# Fitting a minibinder to the protease Prp

A surface that mixes oily side chains, polar amides and an exposed strand backbone poses a chemical problem. A binder has to cover the hydrocarbon while finding new partners for the polar groups it strips of water. Here that surface belongs to Prp, a ribosomal processing cysteine protease from endosymbiont GvMRE of Glomus versiforme.

Target sequence: MIKVFYRLHENKKQFKYIKIQGHANSAPKGKDLVCAGISAIVNGVINFLQENYAEFCQISVLPAEIIINCSASNNKNLQLCLQMFFFQLKNVALSYPQYFQFFEKSGNLGNF

Starting 64-residue minibinder: SKLFDILFSGYTPKTTRNLLLNTLSRLRDEARAGDKEAAALFREYLQFAKDHGFTDVYEKFKGQ

Here is the predicted structure of the unmutated complex.
């Protein structure tokens, strides 16, 4: 199960953070197309953000958790990248809905 | 270890360095708050930084 937690800015369009929890090896052995697709999307966006927007976001990576924290930034190009990233996650979830849950976080419920 | 090689296999060296800095800082704070799993992970991430030539990262966090 892949859980996507996200919080929006007041404008309800831009992201404060995106947190991804769960294991990429949740698929059966040798049948991990969801894992491969998600890994490619995540690795690509993280490389791009760290190369181009490192001063606007802080990213942590643990074995079962990735956090992209952009709560201090309203940079329009960064937010377009995050919207594209989120769209790609939703698009994979359309094909494999049994592997995904999306949770919008509101207010100041924790720092995630 | 094999887990950490897989975890960072898709990232450039510059990205890996930044991820190690941010993740070690987070794990240190969680370990200081009493999280024993975070303390164990902190040591593993620090060892990974040493073994893979991220010497500045290792020096920053060693002894913490």
């Amino acid at each position: 199960m892949i859980k996507v937690f996200y919080r929006l800015h007041e404008n309800k369009k831009q992201f404060k953070y995106i947190k991804i929890q769960g294991h990429a090896n949740s698929a059966p052995k040798g049948k991990d197309l969801v894992c491969a697709g998600i890994s490619a999307i995540v690795n690509g966006v993280i490389n791009f953000l760290q190369e181009n927007y490192a001063e606007f976001c802080q990213i942590s990576v643990l074995p079962a958790e990735i956090i992209i924290n952009c709560s201090a930034s309203n940079n329009k190009n960064l937010q377009l990248c995050l919207q594209m990233f989120f769209f790609q996650l939703k698009n994979v979830a359309l094909s494999y809905p049994q592997y995904f849950q999306f949770f919008e976080k509101s207010g100041n419920l924790g720092n995630f | 270890s094999k887990l950490f090689d897989i975890l960072f296999s898709g990232y450039t060296p510059k990205t890996t360095r930044n991820l190690l800095l941010n993740t070690l800082s987070r794990l240190r704070d969680e370990a200081r708050a009493g999280d024993k799993e975070a303390a164990a992970l902190f040591r593993e991430y620090l060892q990974f930084a040493k073994d893979h030539g991220f010497t500045d990262v290792y020096e920053k966090f060693k002894g913490q």

The binder meets the target through an N-terminal loop and two helices. All structures here, and all verdicts on whether binding strengthens, weakens or holds, come from computation rather than measurement. Each variant makes substitutions in the binder and is compared with the working design, the best one so far.

## 1. Asn18→Arg and Leu41→Tyr

Asn18, in the binder's first helix, hydrogen-bonds to target Gln50. Leu41, in the second helix, has no lasting contact with Prp.

Predicted affinity rises, and this becomes the working design. Arg18 bonds to the backbone of target Gln50 and lies against that residue and Ala54, while Tyr41 reaches target Leu62 and Pro63. Both larger side chains cover new surface, so either could be responsible.

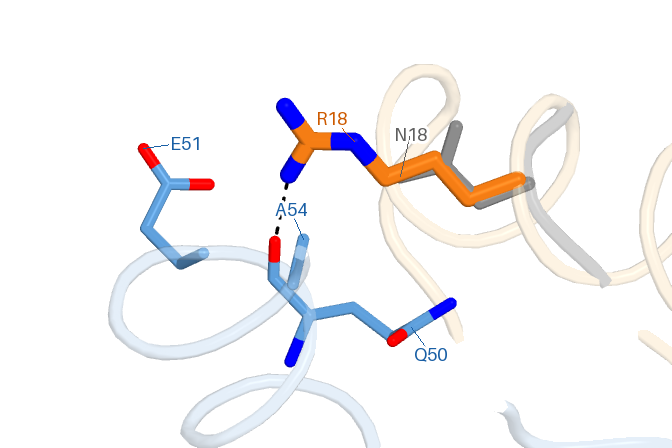
Asn18→Arg near target Gln50, Glu51 and Ala54, with the old side chain gray, the new one orange and target residues blue. Only one of the repeated predictions is pictured each time, with dashes for its possible hydrogen bonds; the discussion ignores those that don't recur across predictions.

## 2. Tyr11→Trp, Lys14→Glu and Tyr45→Arg

Loop residue Tyr11 hydrogen-bonds to target Asn43 and also rests on Ile46 and Asn47. In the first helix, Lys14 forms a salt bridge with target Glu51. In the second, Tyr45 bonds to the backbone of target Val61 and covers Leu62.

The combination is computed to be strongly unfavorable and is dropped. Trp11 keeps the bond to Asn43, but Glu14 and Arg45 lose touch with the target and the binder shifts. Putting an acid near Glu51 and taking a ring off Leu62 are both plausible costs.

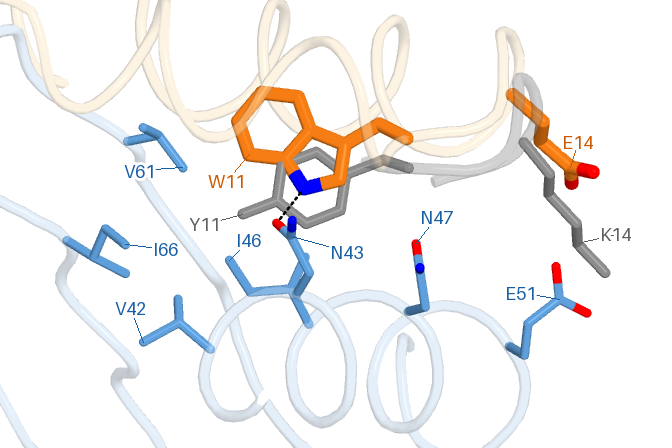
Tyr11→Trp and Lys14→Glu, with target Asn43, Ile46, Asn47 and Glu51.

## 3. Leu7→Phe, Gly10→Asn and Thr12→Ser

In the binder's loop, Leu7 touches target Pro63, while Gly10 and Thr12 make backbone hydrogen bonds to target Asn47.

Predicted affinity improves, and all three are kept. Asn10 preserves the backbone bond and adds a hydrogen bond and packing with target Asn43. Phe7 and Ser12 make no consistent contact, though binder Ile6 now meets Pro63. Pairing amide with amide may explain the gain, but it is not tested alone.

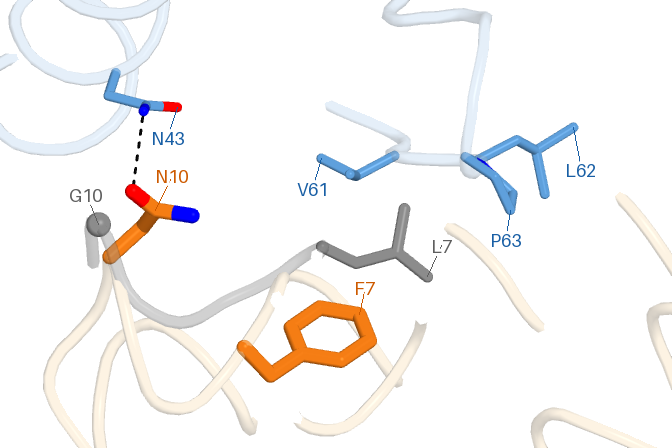
Gly10→Asn and Leu7→Phe, with target Asn43, Val61, Leu62 and Pro63.

## 4. Arg18→Asn and His52→Asn

Arg18 bonds to the backbone of target Gln50 and leans on Ala54. His52, in the second helix, is not engaged with the target.

Predicted affinity is essentially unchanged, so the working design stands. Asn18 only grazes Gln50, and Asn52 stays out of contact. Arginine therefore seems dispensable, which hints that Tyr41 mattered more in variant 1.

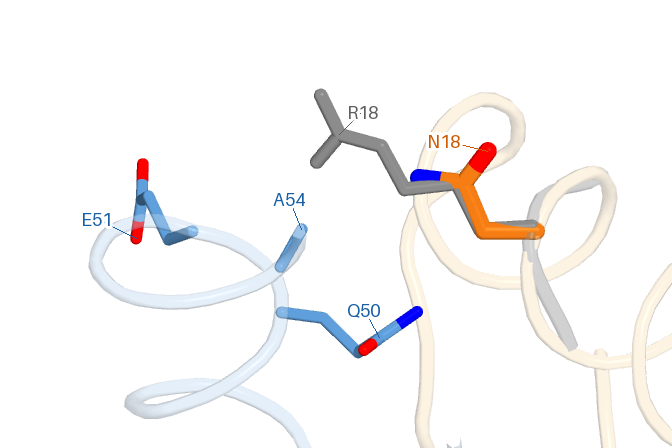
Arg18→Asn, with target Gln50, Glu51 and Ala54.

## 5. Thr15→Ala and Leu27→Glu

Both sit in the first helix, Thr15 against target Gln50 and Leu27 against target Leu62.

Predicted affinity falls sharply, and the pair is discarded. The new residues touch the same partners, but binder Arg26 loses its hydrogen bond to target Ser60 and its salt bridge with Glu65. A carboxylate is probably a poor cover for Leu62, and it may also distract the neighboring arginine.

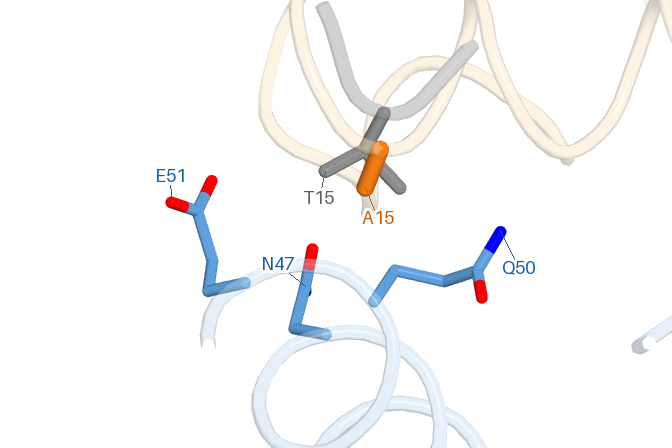
Thr15→Ala, with target Asn47, Gln50 and Glu51.

## 6. Phe8→Ser and Asn22→Thr

Phe8, in the loop, has no regular target partner. Asn22, in the first helix, hydrogen-bonds to target Gln58 and the backbone of Ile59.

This pair is computed to be favorable and joins the working design. Thr22 keeps the backbone bond and packs against Gln58, while Ser8 makes no stable contact. Threonine's hydroxyl and methyl may suit this strand, or shedding an idle oily ring may help; the contacts do not settle it.

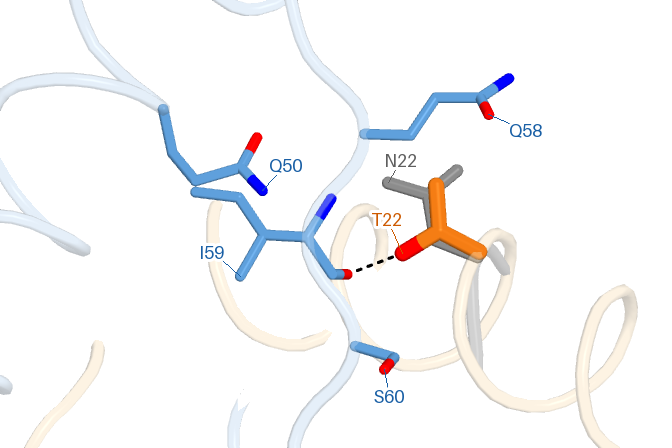
Asn22→Thr, with target Gln50, Gln58, Ile59 and Ser60.

## 7. Phe7→Tyr and Tyr11→Leu

In the working design, Phe7 now rests on target Val61. Tyr11 spans target Asn43, Ile46 and Asn47, hydrogen-bonding to Asn43.

The result is a large drop in predicted affinity, and neither is kept. Tyr7 disengages, Leu11 touches only Asn47, and binder Asn10 also lets go of Asn43. Leucine lacks tyrosine's broad face and hydroxyl, which likely matters on this partly polar helix.

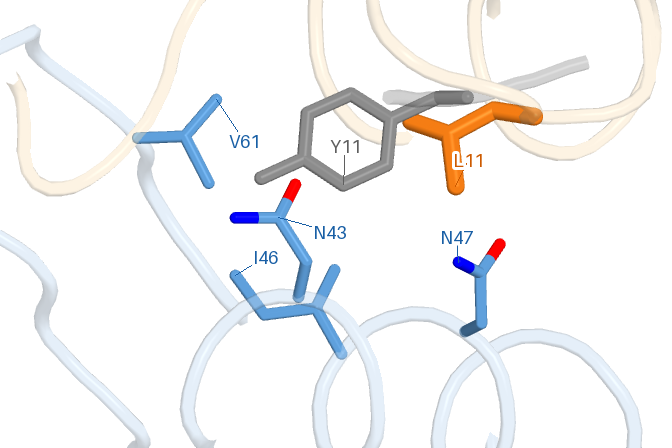
Tyr11→Leu, with target Asn43, Ile46, Asn47 and Val61.

## 8. Asn10→Gly, Arg18→His and Thr22→Glu

Asn10 bonds to target Asn43 and Asn47. Arg18 and Thr22 bond to the target backbone at Gln50 and Ile59, respectively.

The trio is computed to be highly unfavorable and is set aside. Gly10 loses contact, His18 only brushes Gln50 and Ala54, and Glu22 lies on Gln58 and Ile59 without the bond. Since earlier working designs carried glycine at 10, and variant 4 managed without Arg18, the trouble may be Glu22 or the combined loss of hydrogen bonds.

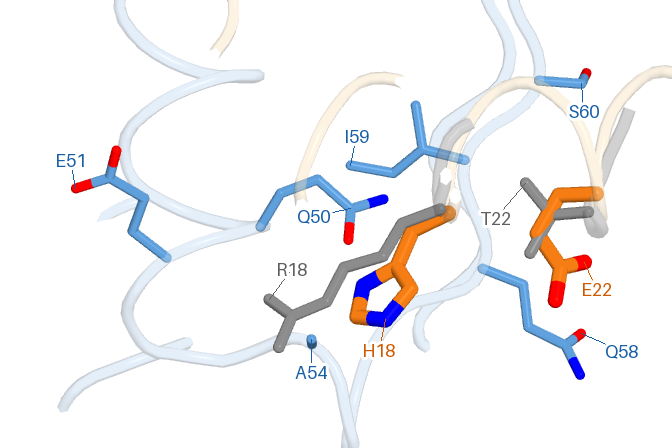
Thr22→Glu and Arg18→His, with target Gln50, Ala54, Gln58 and Ile59.

## 9. Ile6→Val and Tyr11→Thr

Loop residue Ile6 sits against target Pro63, and Tyr11 covers target Asn43, Ile46 and Asn47.

Predicted affinity falls steeply, leaving the working design as it was. The binder repositions, with Val6 on target Val61, Thr11 scarcely reaching Asn47, and Asn10 losing its hydrogen bonds. A hydroxyl on so short a side chain apparently cannot stand in for tyrosine.

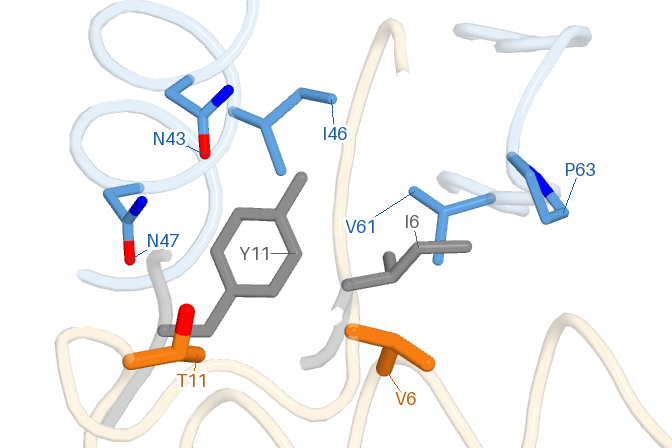
Tyr11→Thr and Ile6→Val, with target Asn43, Ile46, Asn47, Val61 and Pro63.

## 10. Leu27→Val and Tyr45→Met

Both residues press on target Leu62, and Tyr45 also bonds to the backbone of Val61.

Binding is predicted to be much weaker, so both are rejected. Val27 still touches Leu62, but Met45 loses contact. Binder Tyr41 takes over the Val61 bond, while Thr22 and Arg26 lose theirs to target Ile59 and Ser60. Thinner packing around Leu62 may loosen the fit along the strand.

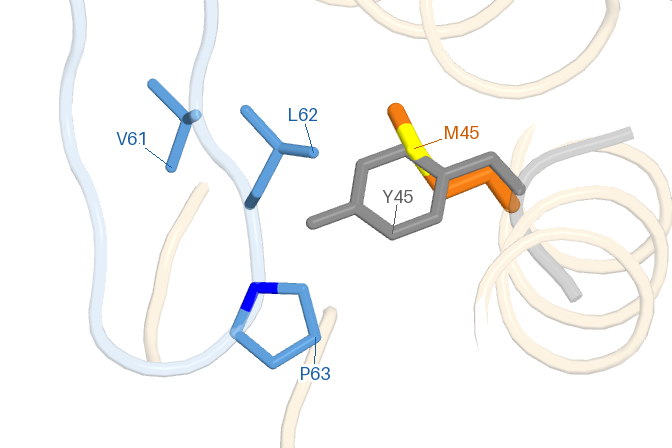
Tyr45→Met, with target Val61, Leu62 and Pro63.

## 11. Thr23→Ile and Leu27→Gln

Thr23, in the first helix, lies against target Ser60 and hydrogen-bonds to the backbone of Val61. Leu27 covers target Leu62.

Computed affinity drops markedly, and the variant is not retained. Ile23 touches Ser60 and Val61 but has no hydroxyl to offer, and Gln27 puts a polar group on Leu62. The bonds from binder Thr22 and Arg26 to Ile59 and Ser60 also vanish. Each substitution seems mismatched to its patch.

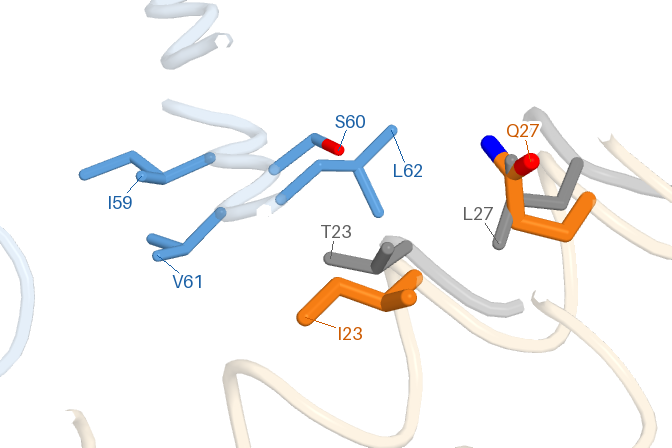
Thr23→Ile and Leu27→Gln, with target Ile59, Ser60, Val61 and Leu62.

## 12. Arg18→Glu and Leu19→Glu

Arg18 meets target Gln50 and Ala54. Beside it, Leu19 nestles among target Ile46, Gln50, Ile59 and Val61.

The pair is computed to be very unfavorable and goes no further. No reliable bound arrangement emerges, so new contacts cannot be read. Burying a charge in Leu19's largely hydrophobic pocket is the likeliest cause, though Glu18 could also be repelled by target Glu51.

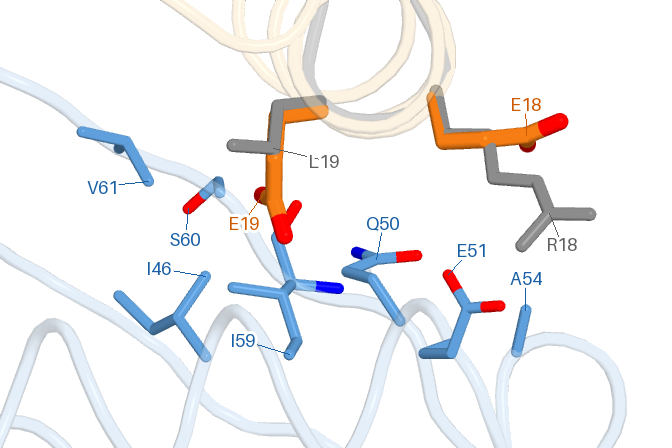
Leu19→Glu and Arg18→Glu overlaid on the earlier design's pose, with target Ile46, Gln50, Glu51, Ile59 and Val61.

## 13. Phe7→Leu, Asn10→His and Leu27→Glu

Phe7 touches target Val61, Asn10 bonds to target Asn43 and Asn47, and Leu27 rests on target Leu62.

Predicted affinity falls a long way, and the working design stays. Leu7 hardly reaches Val61, and His10 keeps the Asn47 bond but merely packs against Asn43. Glu27 remains on Leu62 while binder Arg26 loses target Ser60. This echo of variant 5 casts suspicion on Glu27 without isolating it.

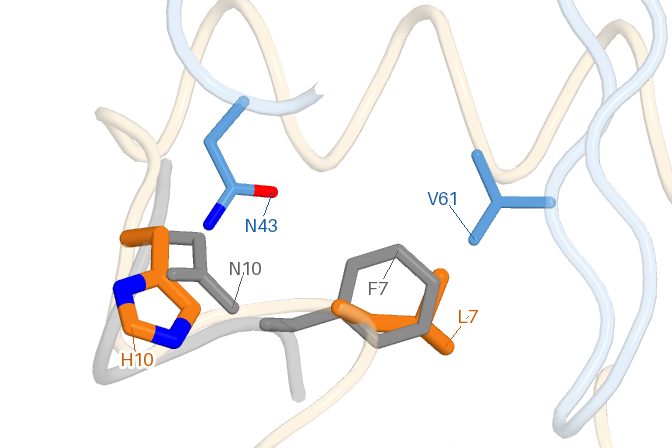
Asn10→His and Phe7→Leu, with target Asn43 and Val61.

## 14. Leu19→Trp and Asp29→Ser

Leu19 fills the pocket between target Ile46, Gln50, Ile59 and Val61. Asp29, farther along the same helix, has no persistent target contact.

A large loss of affinity is predicted, and both are dropped. Trp19 touches only Val61, Ser29 remains unengaged, and the binder moves, breaking the bonds from Asn10 to target Asn43 and from Thr22 to target Ile59. Tryptophan is probably too bulky for the pocket.

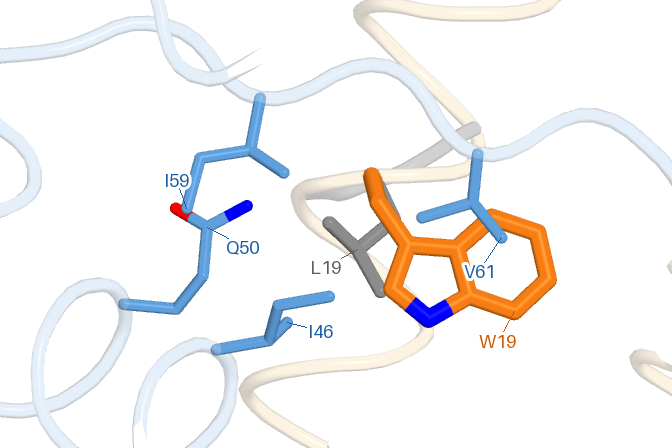
Leu19→Trp, with target Ile46, Gln50, Ile59 and Val61.

## 15. Lys2→Ile and Tyr45→Asp

Lys2, near the binder's N-terminus, lies on target Pro63. Tyr45 engages target Val61 and Leu62.

These substitutions are computed to be strongly unfavorable and are not carried forward. The binder settles differently, with Ile2 on target Gly22 and Asp45 out of contact. Like arginine and methionine before it, aspartate fails to hold tyrosine's place, suggesting that the ring is important.

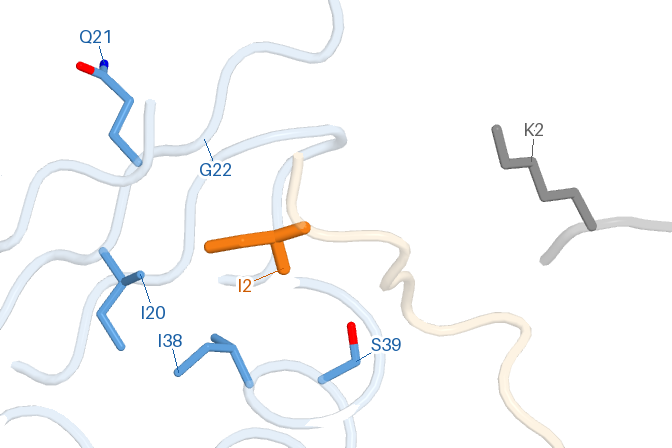
Lys2→Ile, with the old binder overlaid on the new pose, beside target Ile20, Gln21, Gly22, Ile38 and Ser39.

## 16. Leu3→Met and Phe48→Met

Leu3, in the loop, only skims target Pro63. Phe48, in the second helix, makes no sustained contact with Prp.

Predicted affinity rises, and both are adopted. Met3 packs against target Ile2, His23 and Cys35, and its backbone bonds to Ser39 and the Pro63 backbone. Binder Phe4 gains target Ile20 and Val42, plus its own backbone bond to Pro63. Flexible methionine may let the N-terminus settle in, although Met48, still out of contact, could help indirectly.

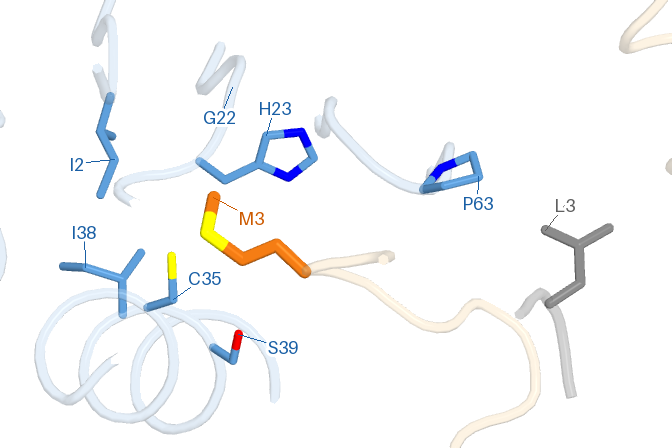
Leu3→Met, with the old binder overlaid on the new pose, beside target Ile2, His23, Cys35, Ser39 and Pro63.

## What Prp wants from a binder

Variant 16 is the best design overall, with a confidently modelled interface and far higher predicted affinity than the start.

Final sequence: SKMFDIFSSNYSPKTTRRLLLTTLSRLRDEARAGDKEAAAYFREYLQMAKDHGFTDVYEKFKGQ

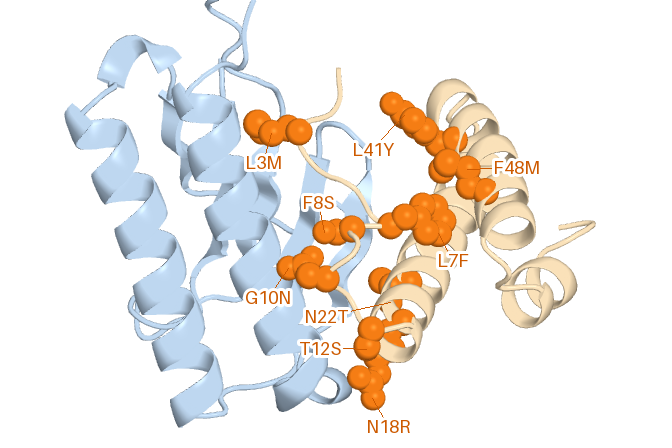
The final complex, with the target pale blue, the binder pale orange and side chains that differ from the start as orange spheres.

Because substitutions came in groups, preferences at single positions are inferences. The predictions favor a mid-sized hydrophobic residue at binder position 19, against target Ile46, Ile59 and Val61, and a cover of Leu27, Tyr41 and Tyr45 over target Leu62. At the N-terminus, they favor Met3 and Phe4, whose side chains pack while their backbone bonds to target Pro63.

The polar surface appears to want well-placed hydrogen-bonding groups: Asn10 and Tyr11 at target Asn43 and Asn47, Thr23 at the Val61 backbone, and Arg26 at Ser60 and Glu65. Compact threonine suits position 22, while position 18 accepts arginine or asparagine.

The predictions argue against charge or extra bulk at 19, polar or shorter side chains at 27, removing the hydroxyl at 23, and replacing tyrosine at 11 or 45. Every variant that adds an acidic residue is computed to bind much more weakly, so those are best avoided on the binding face.